# Fitting a minibinder to an HTH luxR-type domain-containing protein

An exposed β-strand edge poses two chemical problems: its backbone needs hydrogen-bond partners, and the nonpolar side chains around it need covering without burying nearby charges unpaired. The target here, an HTH luxR-type domain-containing protein from a Gemmatimonadota bacterium, presents such an edge flanked by helices. All structures and binding outcomes described are computed, not measured.

Target sequence: MTRIAIVASSEKLRSSLAAALRASDDFEVVGVAASSAGVPPSADIVLVARGAELSPTGRQPTSGEVVGTTLSNREREILALLADGLVNKQIAARLGISTNTVKTHLELLFDKLGVATRAEAVATGVKRGLLLL

Starting binder, 66 residues: PLYINANFLPNGKAVVGAEGGDKVYIVDALGDDDDDDDDLSEEDKLIKRLAKKVAKAFKKILEENA

Structure prediction before any mutation:
């Protein structure tokens, strides 16, 4: 049985995630917190959930760029392939470059977006209008 | 502990991946993605199962707000 701590700033996310995971025999919810400070040491997995702000119109502002968020053409290509679920090897093959080059572009892309993970990068790209899904 | 980030999109999908992981899973509560993961580690299989449950929970939130 895998012990999960849920970290989400939204109470709706915390409640819904806790209920869904408790319904599973595979997971035990050992903590629910608004921030990482509340994570119990017994957790095997920390699920950090960031909610989308769902507007009544379902649209984000079109001007999603932040200072320093201008992406090169190559970075935009890589971001789109991330959104398609490709791993580094597949991205490299698709673009005709090495996996080391892909990793370098990813590091720059993450830094420009202010994110630490590829999941965060895709979500941020959509929110900022850099990525159309 | 293993940190897993779930980022919900405005279109009702979730982007899920482990910190430092090589793969991103985009999941929808309606989607039963093909299991083409013979090369996936047991950790990645666990992450994929978790991602599907996360997407299902998010869809319930959206339905409650409709």
């Amino acid at each position: 049985m895998t012990r999960i701590a849920i970290v989400a700033s939204s109470e709706k996310l915390r409640s819904s995630l806790a209920a869904a995971l408790r319904a599973s025999d595979d997971f035990e919810v050992v903590g629910v917190a608004a921030s990482s400070a509340g994570v119990p040491p017994s957790a095997d997995i920390v699920l950090v959930a960031r909610g989308a702000e769902l507007s009544p119109t379902g649209r984000q502002p079109t001007s999603g760029e932040v200072v320093g968020t201008t992406l090169s053409n190559r970075e935009r290509e890589i971001l789109a392939l991330l959104a398609d679920g490709l791993v580094n090897k597949q991205i490299a093959a698709r673009l005709g470059i090495s996996t080391n080059t892909v990793k370098t572009h990813l590091e720059l892309l993450f830094d420009k977006l202010g994110v630490a993970t590829r999941a965060e990068a895709v979500a941020t790209g959509v929110k900022r209008g850099l990525l159309l899904l | 502990p293993l940190y897993i980030n779930a980022n919900f999109l405005p279109n009702g999908k979730a982007v899920v991946g482990a910190e430092g992981g090589d793969k991103v899973y985009i999941v929808d509560a309606l989607g039963d993605d093909d299991d083409d993961d013979d090369d996936l580690s047991e950790e990645d299989k666990l992450i994929k199962r978790l991602a599907k449950k996360v997407a299902k929970a998010f869809k319930k939130i959206l339905e409650e707000n409709a």

Each mutant is made from, and compared with, the best design so far, called the template. Residues belong to the binder unless identified as the target's.

## p.Asn7Arg + p.Leu46Ile

Asn7, in the first strand, rests against target Glu120 and Ala123, while helical Leu46 covers target Phe27 and Ile45. The mutant is expected to be a weaker binder and is discarded. The pose shifts, and Ile46 finds no steady contact. Arg7 forms a salt bridge with target Glu120 but approaches target Arg50, so repulsion and lost packing may both contribute.

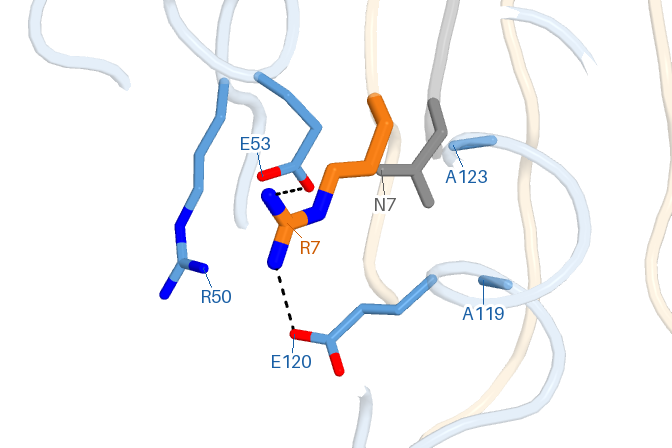
p.Asn7Arg near target Arg50, Glu120 and Ala123, with the old side chain gray, the new one orange and target residues blue. Each close-up shows one of several predicted models, with close polar atoms joined by dashes; some don't hold up in repeat predictions, and the text doesn't count them.

## p.Leu2Gln + p.Val24Leu

Leu2 pairs its backbone with target Asp44 and Val46; loop residue Val24 touches target Arg118 and Ala119. Predicted binding is about the same, so the template stays. Both replacements preserve these contacts, plausibly because strand pairing uses the main chain and leucine remains aliphatic.

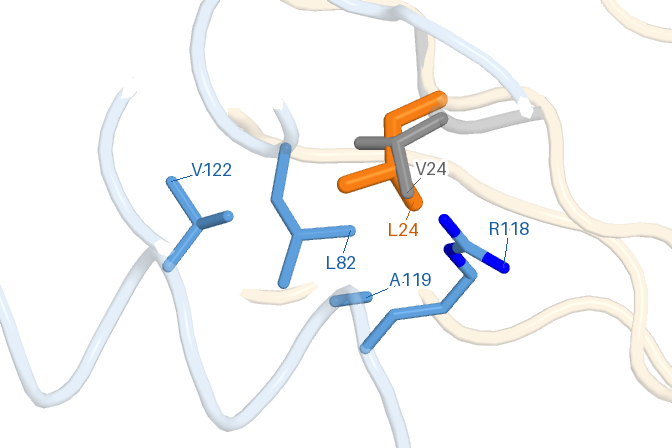
p.Val24Leu beside target Arg118, Ala119 and Val122.

## p.Tyr3Thr + p.Lys23Glu

Strand residue Tyr3 lies on target Val46, and loop residue Lys23 grazes target Gly85, Val87 and Arg118. A weaker binder is expected, and neither mutation is kept. Glu23 rests on target Val87, but Thr3 scarcely reaches target Val46 and Val48. Losing the broad aromatic surface may be responsible, although the charge reversal could also matter.

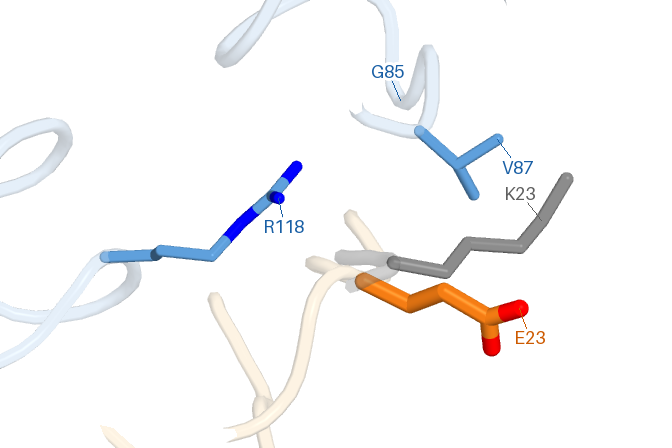
p.Lys23Glu with target Gly85, Val87 and Arg118.

## p.Leu2Trp + p.Tyr3Phe

Leu2 provides backbone pairing, and Tyr3 covers target Val46. This mutant is expected to bind about as well as the template, which remains. Trp2 keeps the pairing and adds contact with target Ile45, while Phe3 still covers target Val46, suggesting that the tyrosine hydroxyl is dispensable.

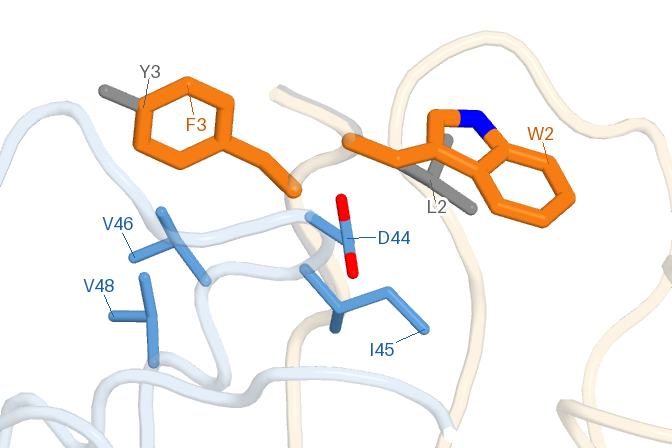
p.Leu2Trp + p.Tyr3Phe along target Asp44, Ile45, Val46 and Val48.

## p.Ala6Ser + p.Arg49Glu

Ala6 shares backbone hydrogen bonds with target Val48 and Arg50; helical Arg49 forms a salt bridge with target Asp26. The pair is dropped, as it is expected to give a weaker binder. Ser6 adds a hydrogen bond to the backbone of target Val48, but the bridge disappears, and Asn7 and Leu9 lose some packing. The added bond apparently cannot repay these losses.

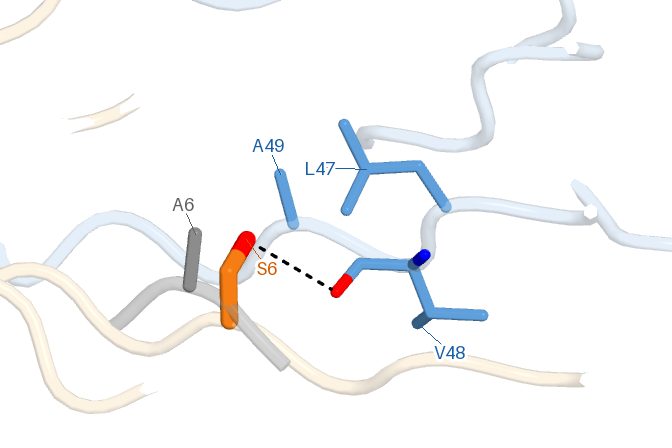
p.Ala6Ser next to target Leu47, Val48 and Ala49.

## p.Ile4Leu + p.Asn7Gln

Binder Ile4 joins the strand pairing and touches target Ile45 and Leu47; Asn7 meets target Glu120 and Ala123. Expected binding hardly changes, and the template stands. Leu4 reproduces the old contacts, while Gln7 also reaches target Arg50 and Ala119. A neutral amide may suit this mixed-charge spot better than arginine does.

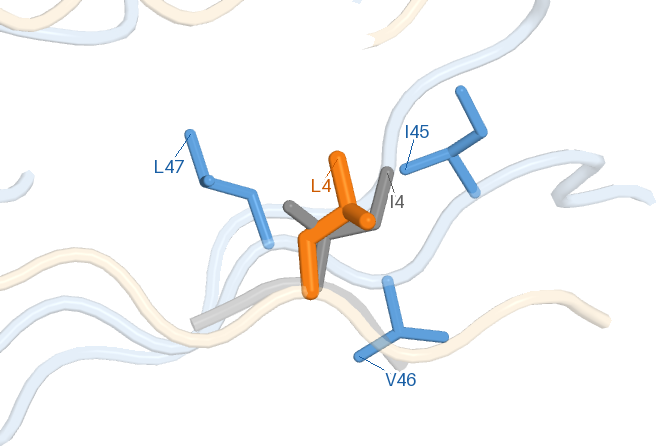
p.Ile4Leu against target Ile45, Val46 and Leu47.

## p.Leu9Tyr + p.Lys53Ser

Strand residue Leu9 sits on target Ala123 and Val126, and helical Lys53 on target Leu21 and Ser24. The result is expected to be a weaker binder and is set aside. Tyr9 retains its packing and hydrogen-bonds to the backbone of target Ala123, but Ser53 loses target Ser24 and Asn7 leaves target Glu120. Tyrosine's bulk or serine's short reach could explain the decline.

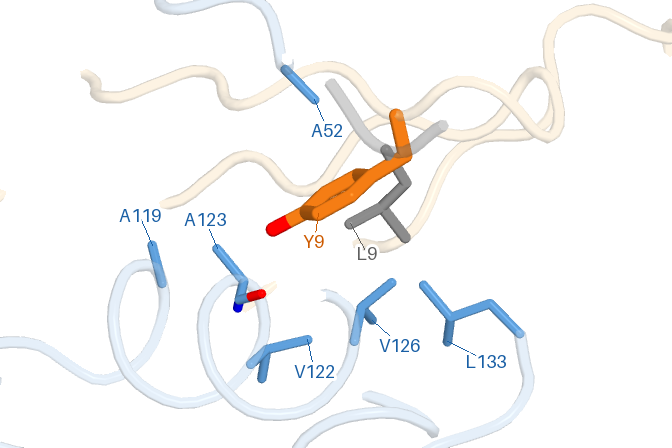
p.Leu9Tyr near target Ala123 and Val126.

## p.Asp22Asn + p.Ala57Leu

Loop residue Asp22 touches target Val87 and pairs its charge with target Arg118; helical Ala57 contacts target Ser16 and Leu17. A comparable binder is predicted, leaving the template in place. Asn22 hydrogen-bonds to target Arg118, perhaps substituting for the salt bridge. Leu57 has no steady partner, but new helix contacts with target Lys12 and Leu17 may offset those lost.

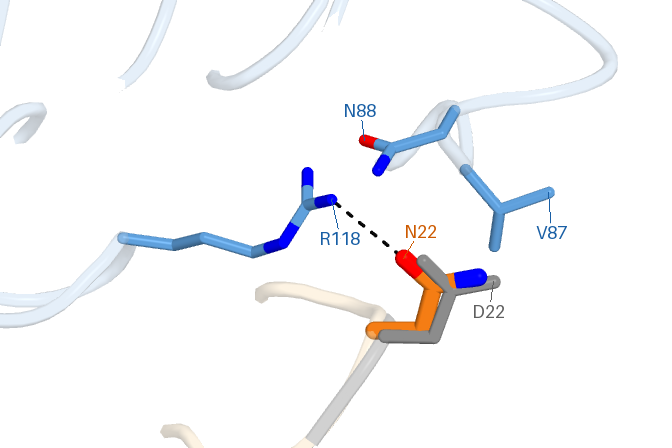
p.Asp22Asn with target Val87, Asn88 and Arg118.

## p.Lys23Arg + p.Phe58Met

Lys23 only brushes target Gly85, Val87 and Arg118, while helical Phe58 leans on target Leu54. The mutant is expected to be a stronger binder and becomes the template.

Arg23 lies against target Gly85 and Val87 and hydrogen-bonds to that glycine's backbone. Met58 occupies a different, hydrophobic patch formed by target Ile4, Leu21 and Leu47. Elsewhere on the helix, Asp44 and Ile47 engage target Lys12, while Leu46 leaves target Phe27 and Ile45. Methionine's flexibility and arginine's hydrogen-bond donors may both help, but their effects cannot be separated.

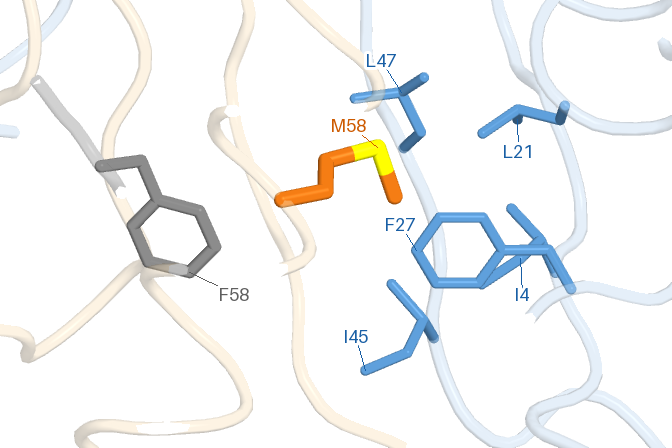
p.Phe58Met among target Ile4, Leu21 and Leu47, with the old binder laid onto the new pose.

## p.Glu42Asp + p.Ile47Leu

In the helix, Glu42 has no steady target partner, and Ile47 touches target Lys12 and Leu54. Little change in binding is expected, so neither mutation is adopted. Asp42 remains unengaged, and Leu47 touches target Lys12 and Ser16, apparently an even exchange.

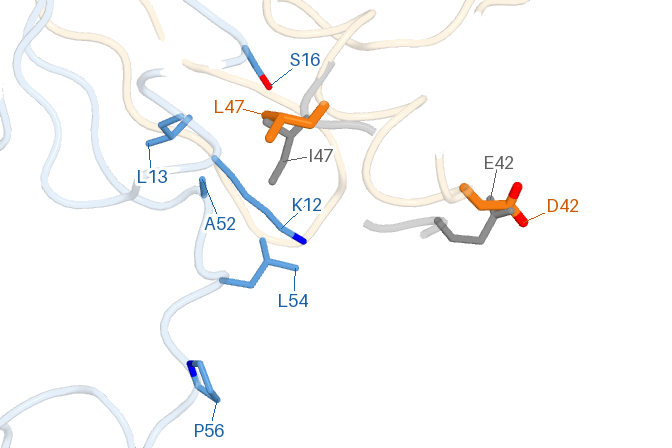
p.Glu42Asp + p.Ile47Leu, shown with target Lys12, Ser16 and Leu54.

## p.Ile26Val + p.Ala66Gln

Ile26, in the third strand, touches target Leu133; terminal Ala66 makes no lasting target contact. A stronger binder is expected, and both mutations enter the template. The smaller Val26 still touches target Leu133, and Gln66 gains no partner, so the contacts do not explain the gain.

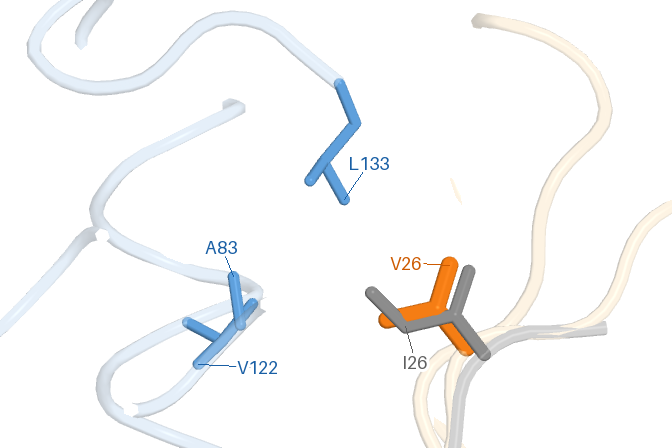
p.Ile26Val near target Ala83, Val122 and Leu133.

## p.Val15Thr + p.Ala51Val

Val15, in the second strand, covers target Ala119 and Val122, while helical Ala51 fits against target Ser16 and Leu17. This mutant is expected to be a far weaker binder and is rejected. It takes a different pose in which neither new residue holds a contact. A hydroxyl on a nonpolar patch, extra bulk between helices, or both may be responsible.

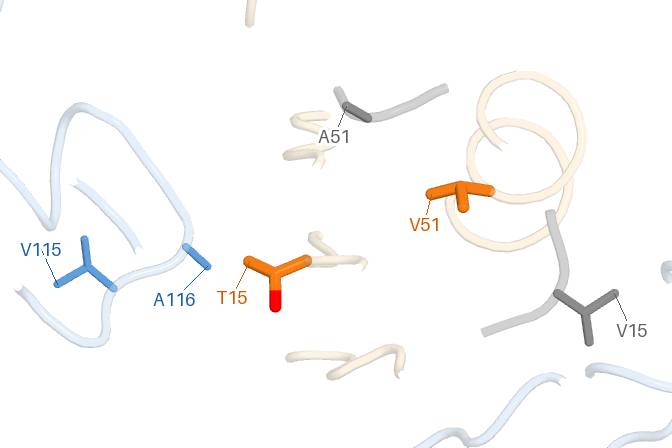
p.Val15Thr + p.Ala51Val with target Val115 and Ala116, the old binder laid onto the new pose.

## p.Asp35Glu + p.Glu63Lys

Neither loop residue Asp35 nor helical Glu63 consistently touches the target. Predicted binding stays level, and the template is retained. Asp44 gains packing against target Lys12, but both new side chains remain unengaged, which probably explains why even a charge reversal is tolerated.

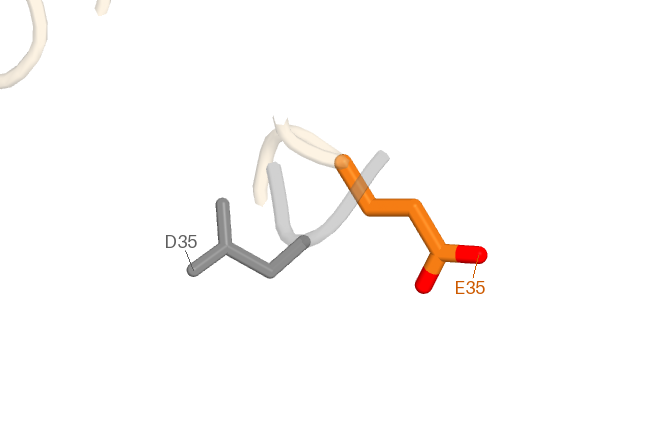
p.Asp35Glu, with no target residue close enough to draw.

## p.Pro1Glu + p.Leu9Ile

Pro1 touches target Val46, and Leu9 spans target Ala123, Val126 and Lys127. The expectation is a far weaker binder, so both mutations are dropped. Glu1 keeps its contact, but Ile9 loses target Lys127, the pose shifts, and the salt bridges from Glu43 and Asp44 to target Lys12 break. Branching nearer the backbone may fit poorly at position 9, though Glu1 could share the blame.

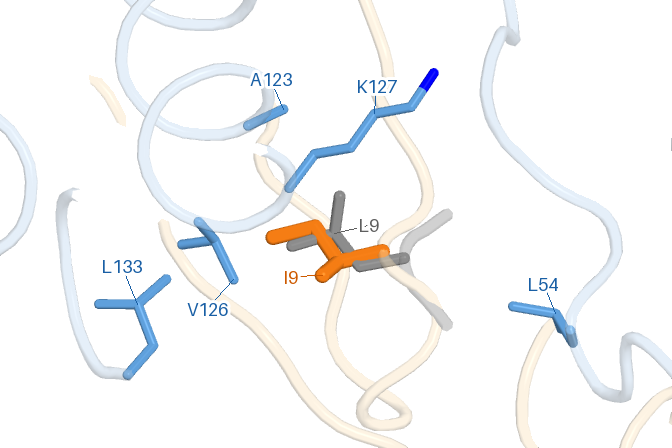
p.Leu9Ile beside target Ala123, Val126 and Lys127.

## p.Glu42Gln + p.Leu50Ile

Helical Glu42 and Leu50 both lack steady target contacts in this template. The mutant, expected to be a weaker binder, is not kept. Neither replacement engages the target. Val54 gains target Leu47, while Ala6 loses target Ala49 and Phe8 loses target Leu17. The effect seems indirect, perhaps reflecting altered helix packing.

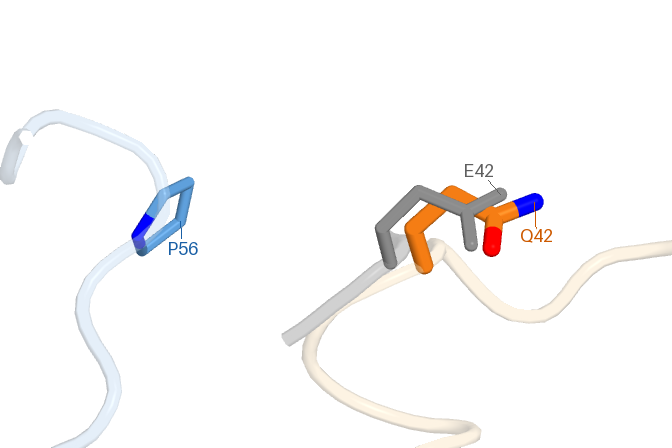
p.Glu42Gln, shown with target Pro56.

## p.Leu9Lys + p.Leu62Phe

Leu9 covers target Ala123, Val126 and Lys127; helical Leu62 covers target Thr2, Phe27 and Ile45. Together the mutations are expected to make a far weaker binder, and the template stands. In a shifted pose, Lys9 merely skims target Leu54 and Glu107, and Phe62 moves to target Leu54. Charge at one largely nonpolar site and a rigid ring at the other may each disrupt packing.

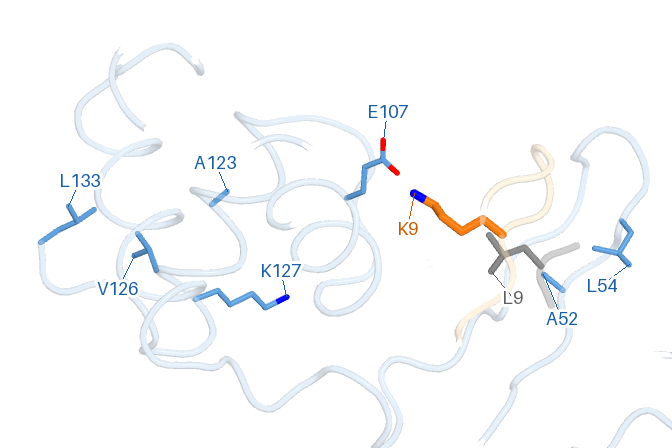
p.Leu9Lys with target Leu54, Glu107, Ala123 and Val126.

## p.Leu2Ile + p.Leu62Ile

Leu2 pairs with the target strand, and Leu62 touches target Thr2, Phe27 and Ile45. Binding is expected to be much the same, so the template is unchanged. Ile2 preserves the backbone bonds, and Ile62 keeps target Phe27 and Ile45, suggesting that these hydrophobic partners matter more than the threonine.

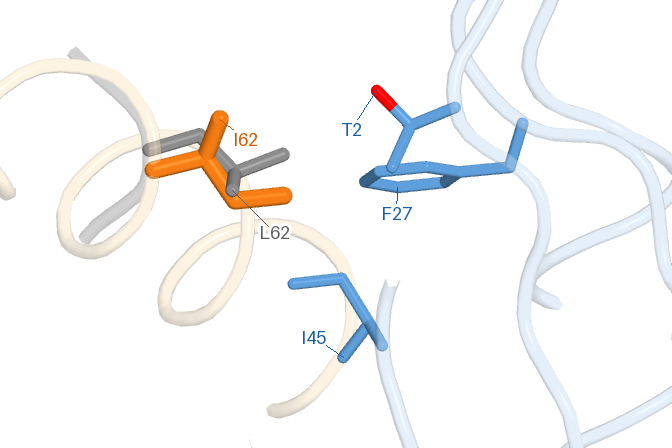
p.Leu62Ile near target Thr2, Phe27 and Ile45.

## p.Asn5Asp + p.Lys59Arg

Strand residue Asn5 hydrogen-bonds to target Arg50; helical Lys59 lies across target Asp26 and Phe27, pairing with the aspartate's charge. A weaker binder is predicted, and the pair is discarded. Asp5 gains a salt bridge to target Arg50 and a hydrogen bond to target Thr117, but sits near target Glu120. Arg59 keeps its bridge and bonds to target Ser24, yet loses the packing. Repulsion or lost packing may outweigh the new bonds.

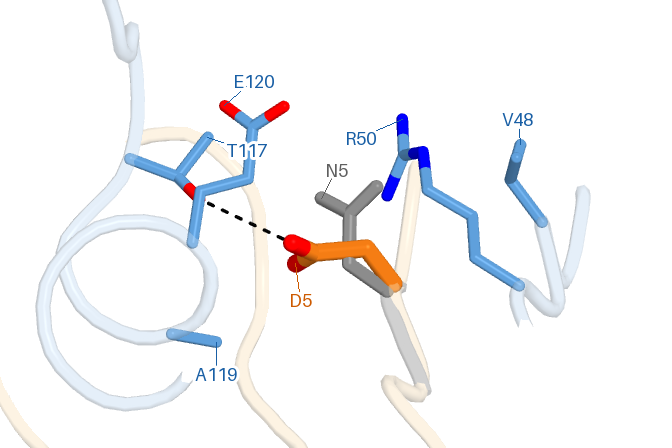
p.Asn5Asp among target Arg50, Thr117 and Glu120.

## p.Asp22Glu + p.Lys52Phe

Asp22 touches target Val87 and forms a salt bridge with target Arg118, while helical Lys52 grazes target Ala20. This mutant is expected to be a weaker binder and is not adopted. Glu22 trades the bridge for hydrogen bonds to target Asn88, and Phe52 finds no steady partner. The pose shifts, costing Arg23 its packing on target Gly85. Since asparagine is tolerated at position 22 in an earlier template, added length is a likelier culprit than the lost bridge, although Phe52 may contribute.

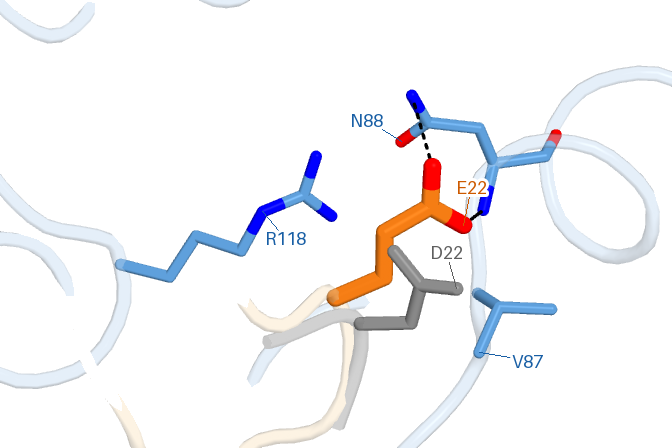
p.Asp22Glu beside target Val87, Asn88 and Arg118.

## p.Lys23Arg + p.Ile26Val + p.Phe58Met + p.Ala66Gln

The best design carries these four mutations. It has a confidently modelled interface and is expected to be a far stronger binder than the starting design.

Final sequence: PLYINANFLPNGKAVVGAEGGDRVYVVDALGDDDDDDDDLSEEDKLIKRLAKKVAKAMKKILEENQ

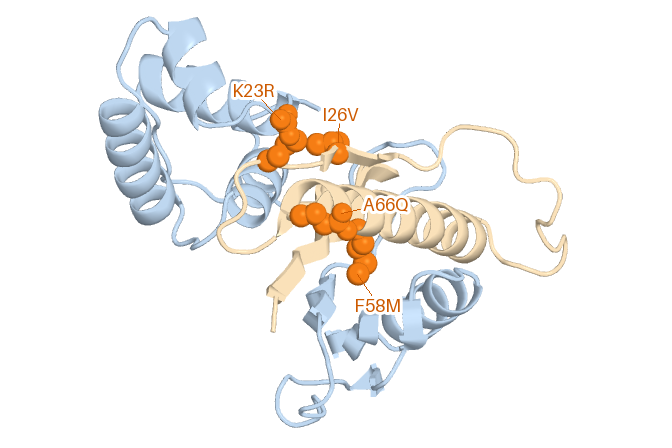
The final complex, with the target pale blue, the binder pale orange and side chains that differ from the start as orange spheres.

## What the target asks of a binder

The predictions favor a strand whose positions 2, 4 and 6 pair with the backbone of target Asp44, Val46, Val48 and Arg50. Position 2 accepts varied side chains, while an aromatic ring appears to suit position 3 and an aliphatic group position 4. Neutral amides at 5 and 7 seem best near target Arg50 and Glu120, where either charge meets a repelling neighbor.

Around that strand, the favored design places Leu9 and Val15 on the target helix bearing Val122 and Ala123, and Val26 on target Leu133. A short polar residue at 22 meets target Arg118, and Arg23 reaches target Gly85. The binder helix offers acidic Glu43 and Asp44 to target Lys12, small Ala51 to target Ser16 and Leu17, and Met58 and an aliphatic residue at 62 to the adjoining hydrophobic surface.

Because every mutation is tested with a partner, these preferences remain inferences. With that caution, the predictions argue against replacing Leu9, adding charge at 5 or 7, making position 15 polar, or enlarging the side chains at 22, 51 and 62.